# Minibinder mutations against the molybdopterin synthase sulfur carrier subunit

The target was the molybdopterin synthase sulfur carrier subunit from Gnathostomata.

Target sequence: MCGSVVFFFSRPRSPDRRLFPAQVSVLYFARSAELAGLRCETLSVPRQITSLQLWEEIVKIHPRLAVIRDQVVFAVQQEYVLLGDQLLVLQPGDEVAIIPPISGG

Starting binder sequence: SPEADEEELRMLRRVLRMLRRAARRLERAIRNADGAARDELLEELRRVRRIEREYEAAYDAQARRVRRQQ

All structures and binding outcomes described here come from computation, not from experiment.

## 1. A22L and R49Q

With A22L in the binder's first helix and R49Q in its second, the modelled interaction got weaker than that of the starting design, which remained the reference. Leucine met target Y80, as alanine had, while position 49 made no lasting contact in either form. Binder R21 lost its salt bridge to target E79.

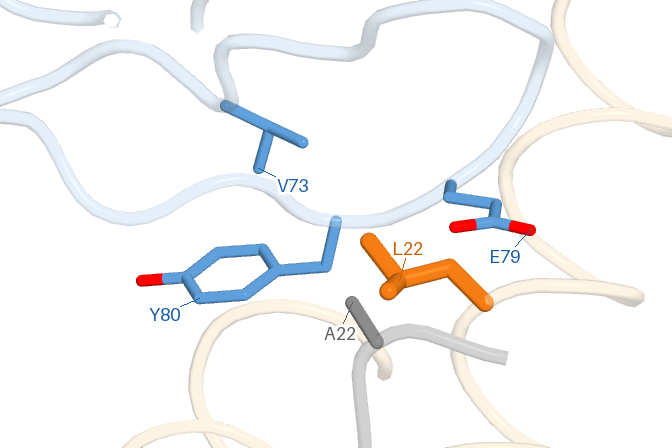
A22L near target V73, E79 and Y80, with the old side chain gray, the new one orange and target residues blue. Throughout, dashed lines are the polar contacts of just the one model drawn; the text follows the consensus of the predictions, so the two can differ.

## 2. R28A and R47F

R28A with R47F was computed to be unfavorable and was dropped. Phenylalanine lay against target Q71 and V72 but could not replace arginine's hydrogen bonds to their backbone. Position 28 stayed off the interface, and the two effects could not be separated.

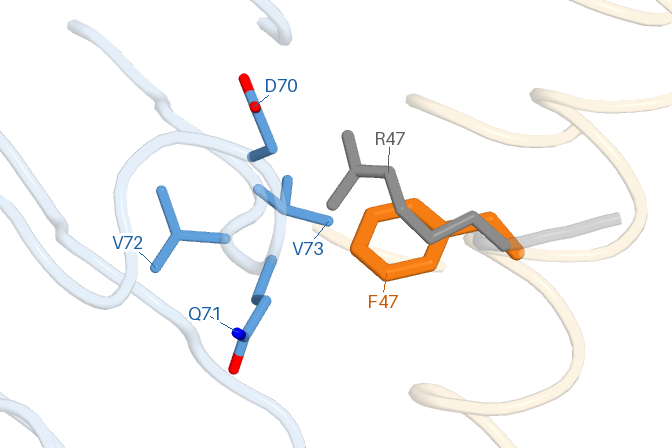
R47F beside target D70, Q71, V72 and V73.

## 3. R14G and Y55F

The modelled interaction weakened with R14G and Y55F. Glycine removed the salt bridge to target E95 and may have destabilized the first helix. Phenylalanine still touched target I99 and I102 but lacked the hydroxyl that had bonded to the P100 backbone.

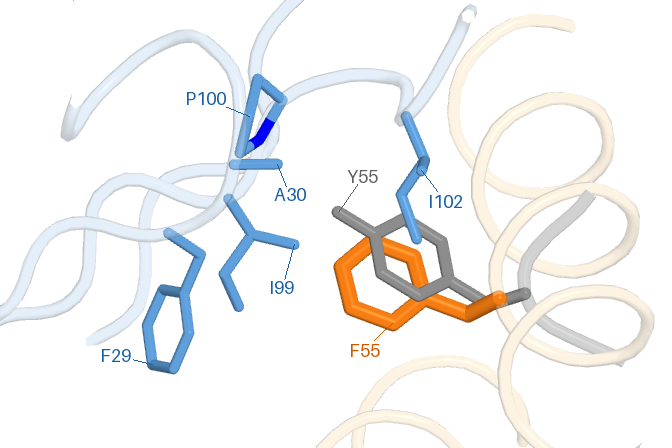
Y55F among target F29, A30, I99, P100 and I102.

## 4. L19F and A22M

Combining L19F and A22M made the modelled interaction much weaker. The larger residues kept the same target partners, V73 and I99 for position 19 and Y80 for position 22. Binder M18 left target A97 and binder L26 left Y80, possibly because the bulk displaced the helix.

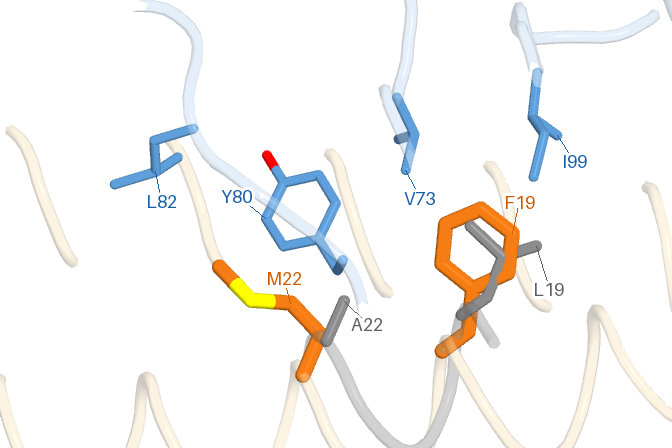
L19F and A22M with target V73, Y80, L82 and I99.

## 5. E8D and M11F

E8D plus M11F was computed to be strongly unfavorable. The shorter aspartate retained the salt bridge to target R39, and phenylalanine touched R39 as well as methionine's partner, F29. These contacts did not explain the decline.

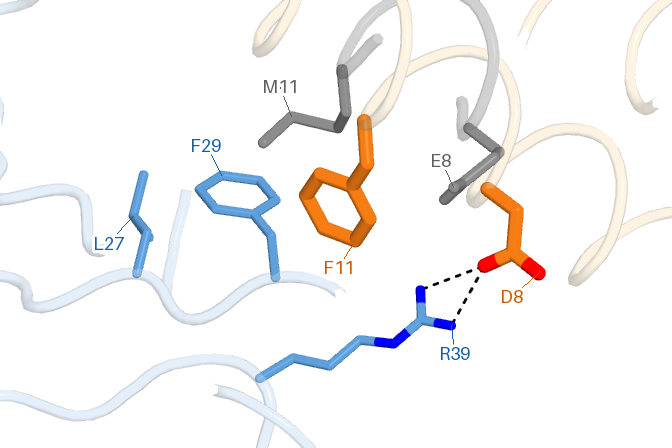
M11F and E8D near target L27, F29 and R39.

## 6. V15A and A22L

V15A and A22L strengthened the modelled interaction, and this variant became the reference. Alanine kept target F29 but gave up I99, while leucine extended beyond Y80 to A75 and E79. Since leucine had not reached these in variant 1, the smaller residue at 15 may have let the helix settle differently.

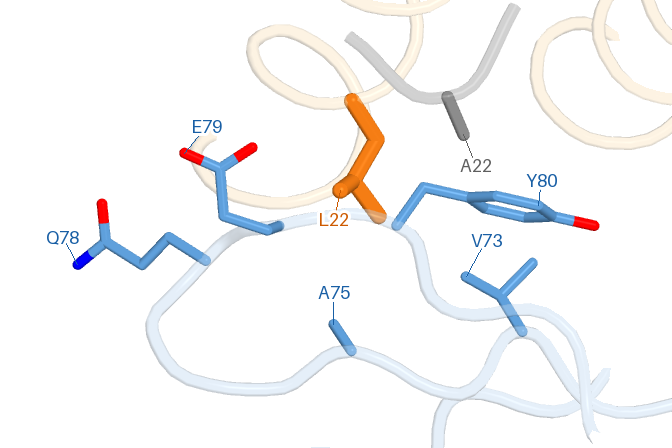
A22L against target V73, A75, Q78, E79 and Y80.

## 7. A15W

A15W left the modelled interaction essentially unchanged and was not kept. Tryptophan spread from target F29 across L27, Y28 and A97 to I99. Binder E7 and M11 lost target R39, and binder R14 lost L27, which may have offset the gain.

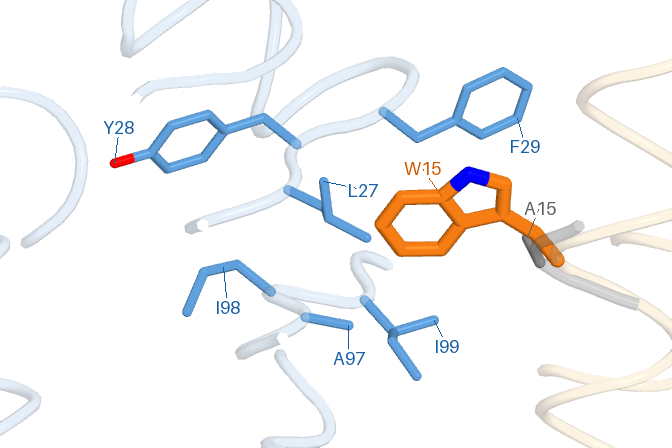
A15W over target L27, Y28, F29, A97, I98 and I99.

## 8. E8M

On its own, E8M was computed to be unfavorable. Glutamate had formed a salt bridge with target R39, whereas the uncharged methionine only grazed it, suggesting that the charge mattered.

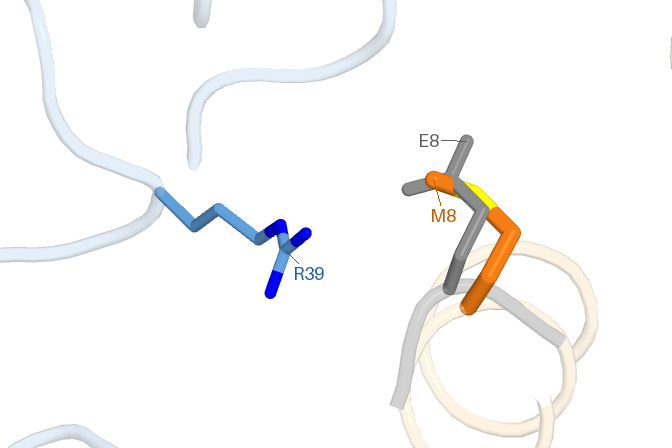
E8M next to target R39.

## 9. L19V

A weaker modelled interaction followed L19V. Both residues contacted target I99, so the partners offered no explanation. Valine is shorter and less suited to a helix, and either property could have contributed.

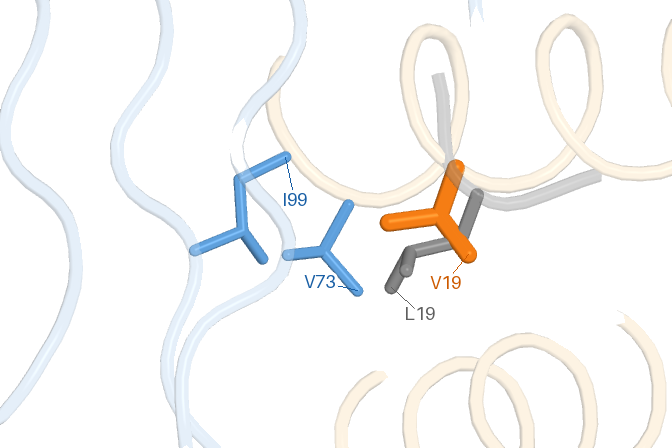
L19V near target V73 and I99.

## 10. Y55L

Y55L was computed to be highly unfavorable. Tyrosine had rested against target F29, I99 and I102 and hydrogen-bonded to the P100 backbone. With leucine, the binder could not be placed reliably, suggesting that the ring and its hydroxyl served as an anchor.

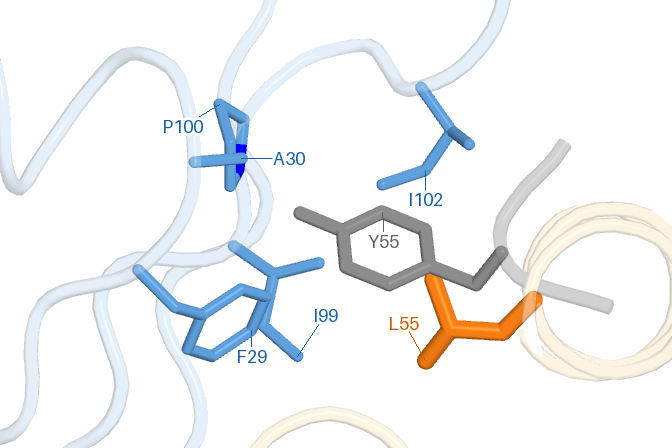
Y55L with target F29, A30, I99, P100 and I102.

## 11. R14I and E54I

The modelled interaction became far weaker with R14I and E54I. I14 touched target M1 and F29 but lost L27 and the E95 salt bridge. In the second helix, I54 touched target I102 without glutamate's hydrogen bonds to that residue's backbone and to S103. Either polar loss could have been responsible.

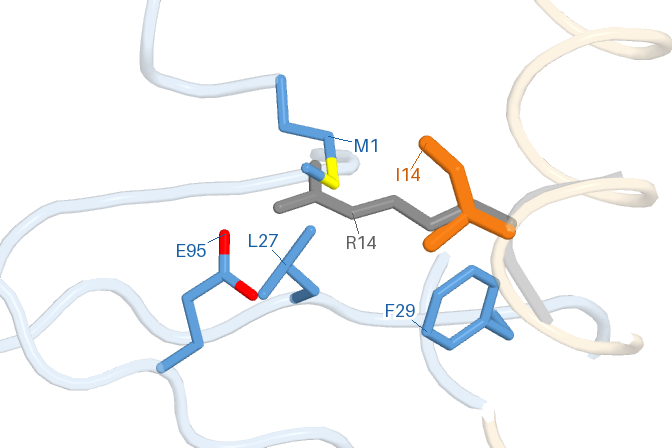
R14I near target M1, L27, F29 and E95.

## 12. R47F

Introduced alone, R47F was computed to be favorable and gave a new reference. Hydrogen bonds to target Y80 and the Q71 and V72 backbone gave way to ring contacts with V72, V73 and Y80. The ring had not reached V73 or Y80 in variant 2, so its benefit may have depended on the mutations at 15 and 22, or been masked by R28A.

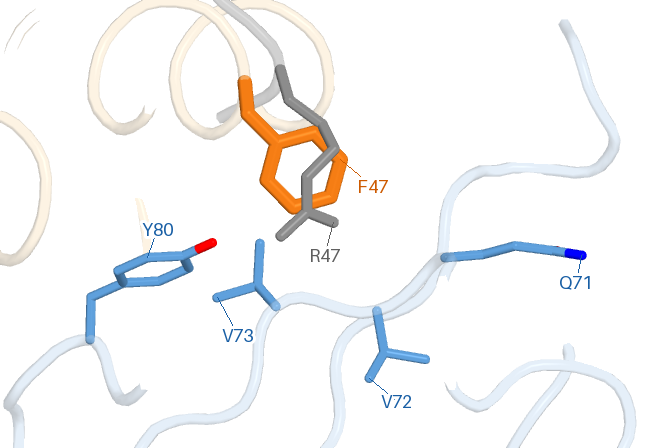
R47F against target Q71, V72, V73 and Y80.

## 13. V48M

V48M weakened the modelled interaction. Methionine contacted target Y80 as valine had, but binder F47 lost that tyrosine, perhaps crowded out by its longer neighbor.

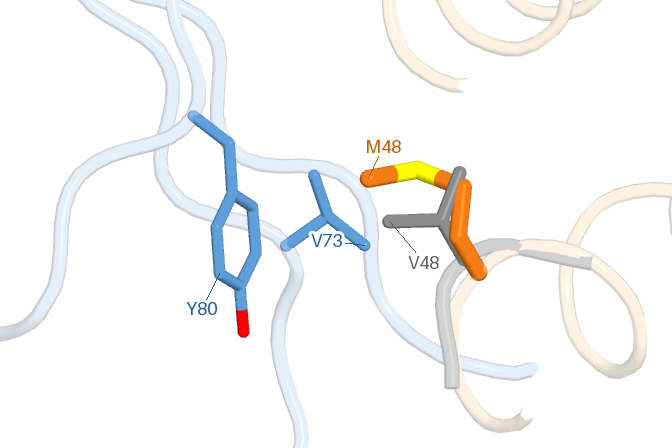
V48M beside target V73 and Y80.

## 14. L19V and F47M

Together, L19V and F47M were computed to be strongly unfavorable. Valine kept target I99 but not V73, and methionine only brushed Q71, V72 and V73 while losing Y80. Both mutations thus thinned the hydrophobic cover around V73.

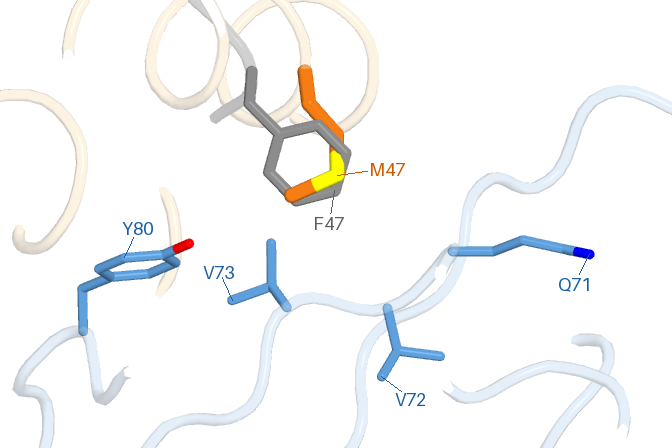
F47M near target Q71, V72, V73 and Y80.

## 15. R25M and E44Q

R25M with E44Q made little difference to the modelled interaction, and neither was retained. Methionine stayed against target E79 without arginine's salt bridge or its hydrogen bond to the Q78 backbone. Glutamine preserved glutamate's contacts with target Y80 and L82. Neither charge appeared essential, although opposing effects could have cancelled.

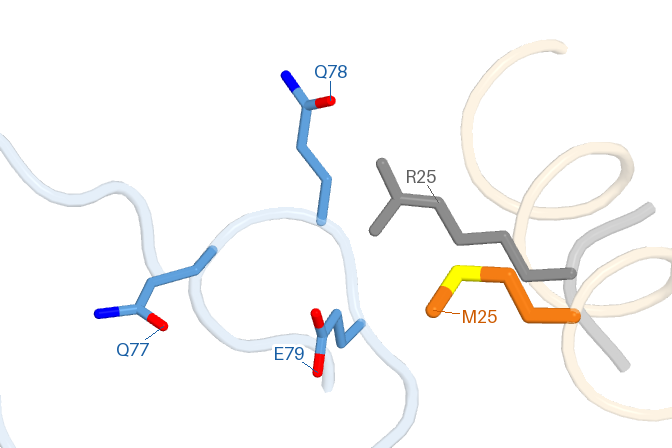
R25M alongside target Q77, Q78 and E79.

## 16. A15I and E44Q

Pairing A15I with E44Q left the modelled interaction much weaker. Position 15 still met target F29, and position 44 still met Y80 and L82. Because E44Q had been tolerated in variant 15, isoleucine was the likelier cause. With tryptophan also tolerated, branching near the backbone seemed a better explanation than size.

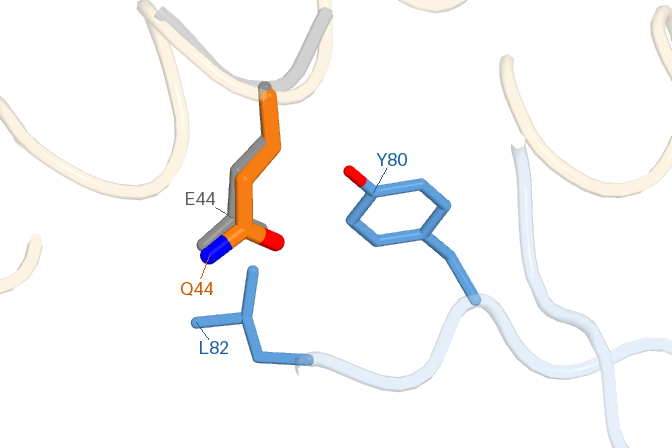
E44Q next to target Y80 and L82.

## 17. I51M

I51M was computed to be unfavorable. Methionine added target I99 and P100 to isoleucine's partners, V73 and P101. However, binder F47 and V48 both lost target Y80, suggesting that the longer reach came at the expense of neighboring contacts.

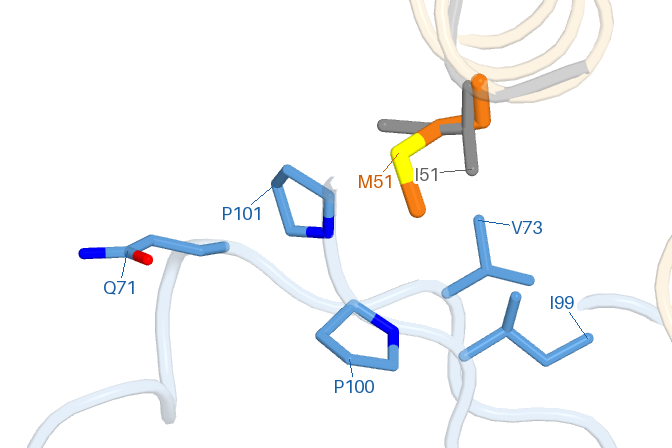
I51M among target Q71, V73, I99, P100 and P101.

## 18. R25Y

With R25Y, the modelled interaction weakened sharply. Tyrosine abandoned arginine's partners, target Q78 and E79, for Y80, which binder F47 then lost. Methionine had been tolerated here, so the rigid ring was a more plausible cause than the missing charge.

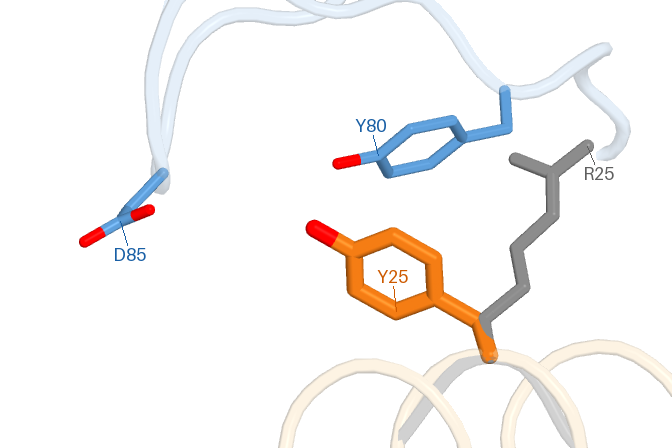
R25Y near target Y80 and D85, with the old binder superimposed on the new pose.

## 19. I51H and E54Q

I51H and E54Q gave a stronger modelled interaction and were carried forward. Histidine kept target V73 and P101, added P100, and hydrogen-bonded to the Q71 backbone. Glutamine maintained glutamate's contacts with target P101 and I102, including the backbone hydrogen bond. The new bond from histidine offered a plausible explanation, but neither mutation was tested alone.

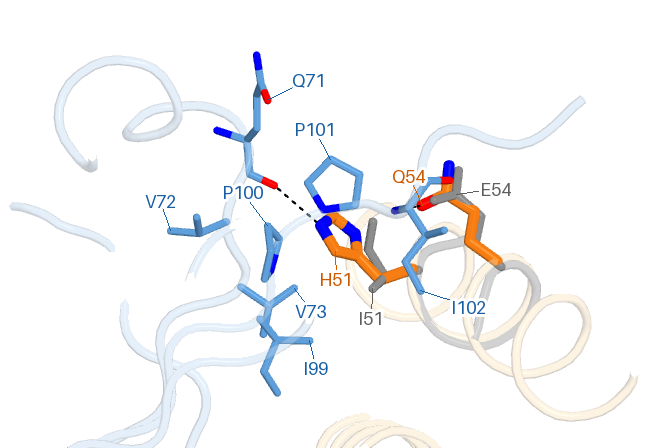
I51H and E54Q with target Q71, V72, V73 and I99 to I102.

## Final design and preferences of the target

Variant 19 was the best overall, carrying V15A, A22L, R47F, I51H and E54Q. Its modelled interaction was much stronger than that of the starting design, and its interface was predicted with confidence.

Final binder sequence: SPEADEEELRMLRRALRMLRRLARRLERAIRNADGAARDELLEELRFVRRHERQYEAAYDAQARRVRRQQ

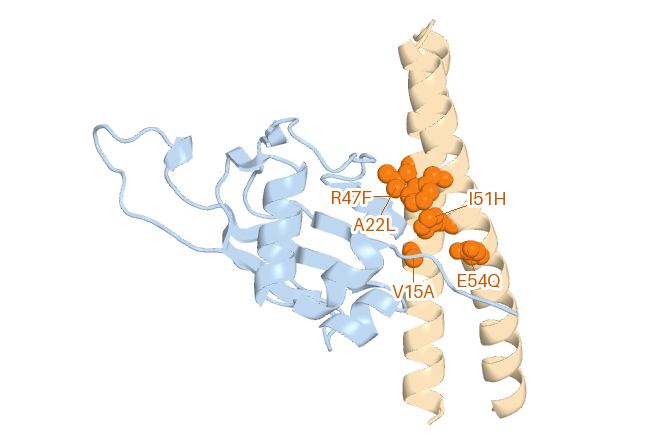
The final complex, with the target pale blue, the binder pale orange and side chains that differ from the start as orange spheres.

The predictions favored hydrophobic cover of the target surface formed by F29, V73, Y80 and I99. The binder supplied this through M11, A15, M18, L19 and L22 on its first helix, and F47 and V48 on its second. Fit appeared to matter more than size: leucine was preferred to valine at 19, and valine to methionine at 48.

Along the target's loops, the predictions favored side chains that both made close contact and hydrogen-bonded to the backbone. Binder Y55 did this at target P100 and was especially sensitive to replacement, while binder H51 and Q54 did so at Q71 and I102. At the edge, the better designs placed an acidic residue near target R39 and kept binder R14 opposite target E95.

The predictions disfavored losing the tyrosine at binder position 55, placing tyrosine at 25 and, less certainly, placing isoleucine at 15. They also argued against longer side chains at 48 or 51 that pulled binder F47 away from target Y80.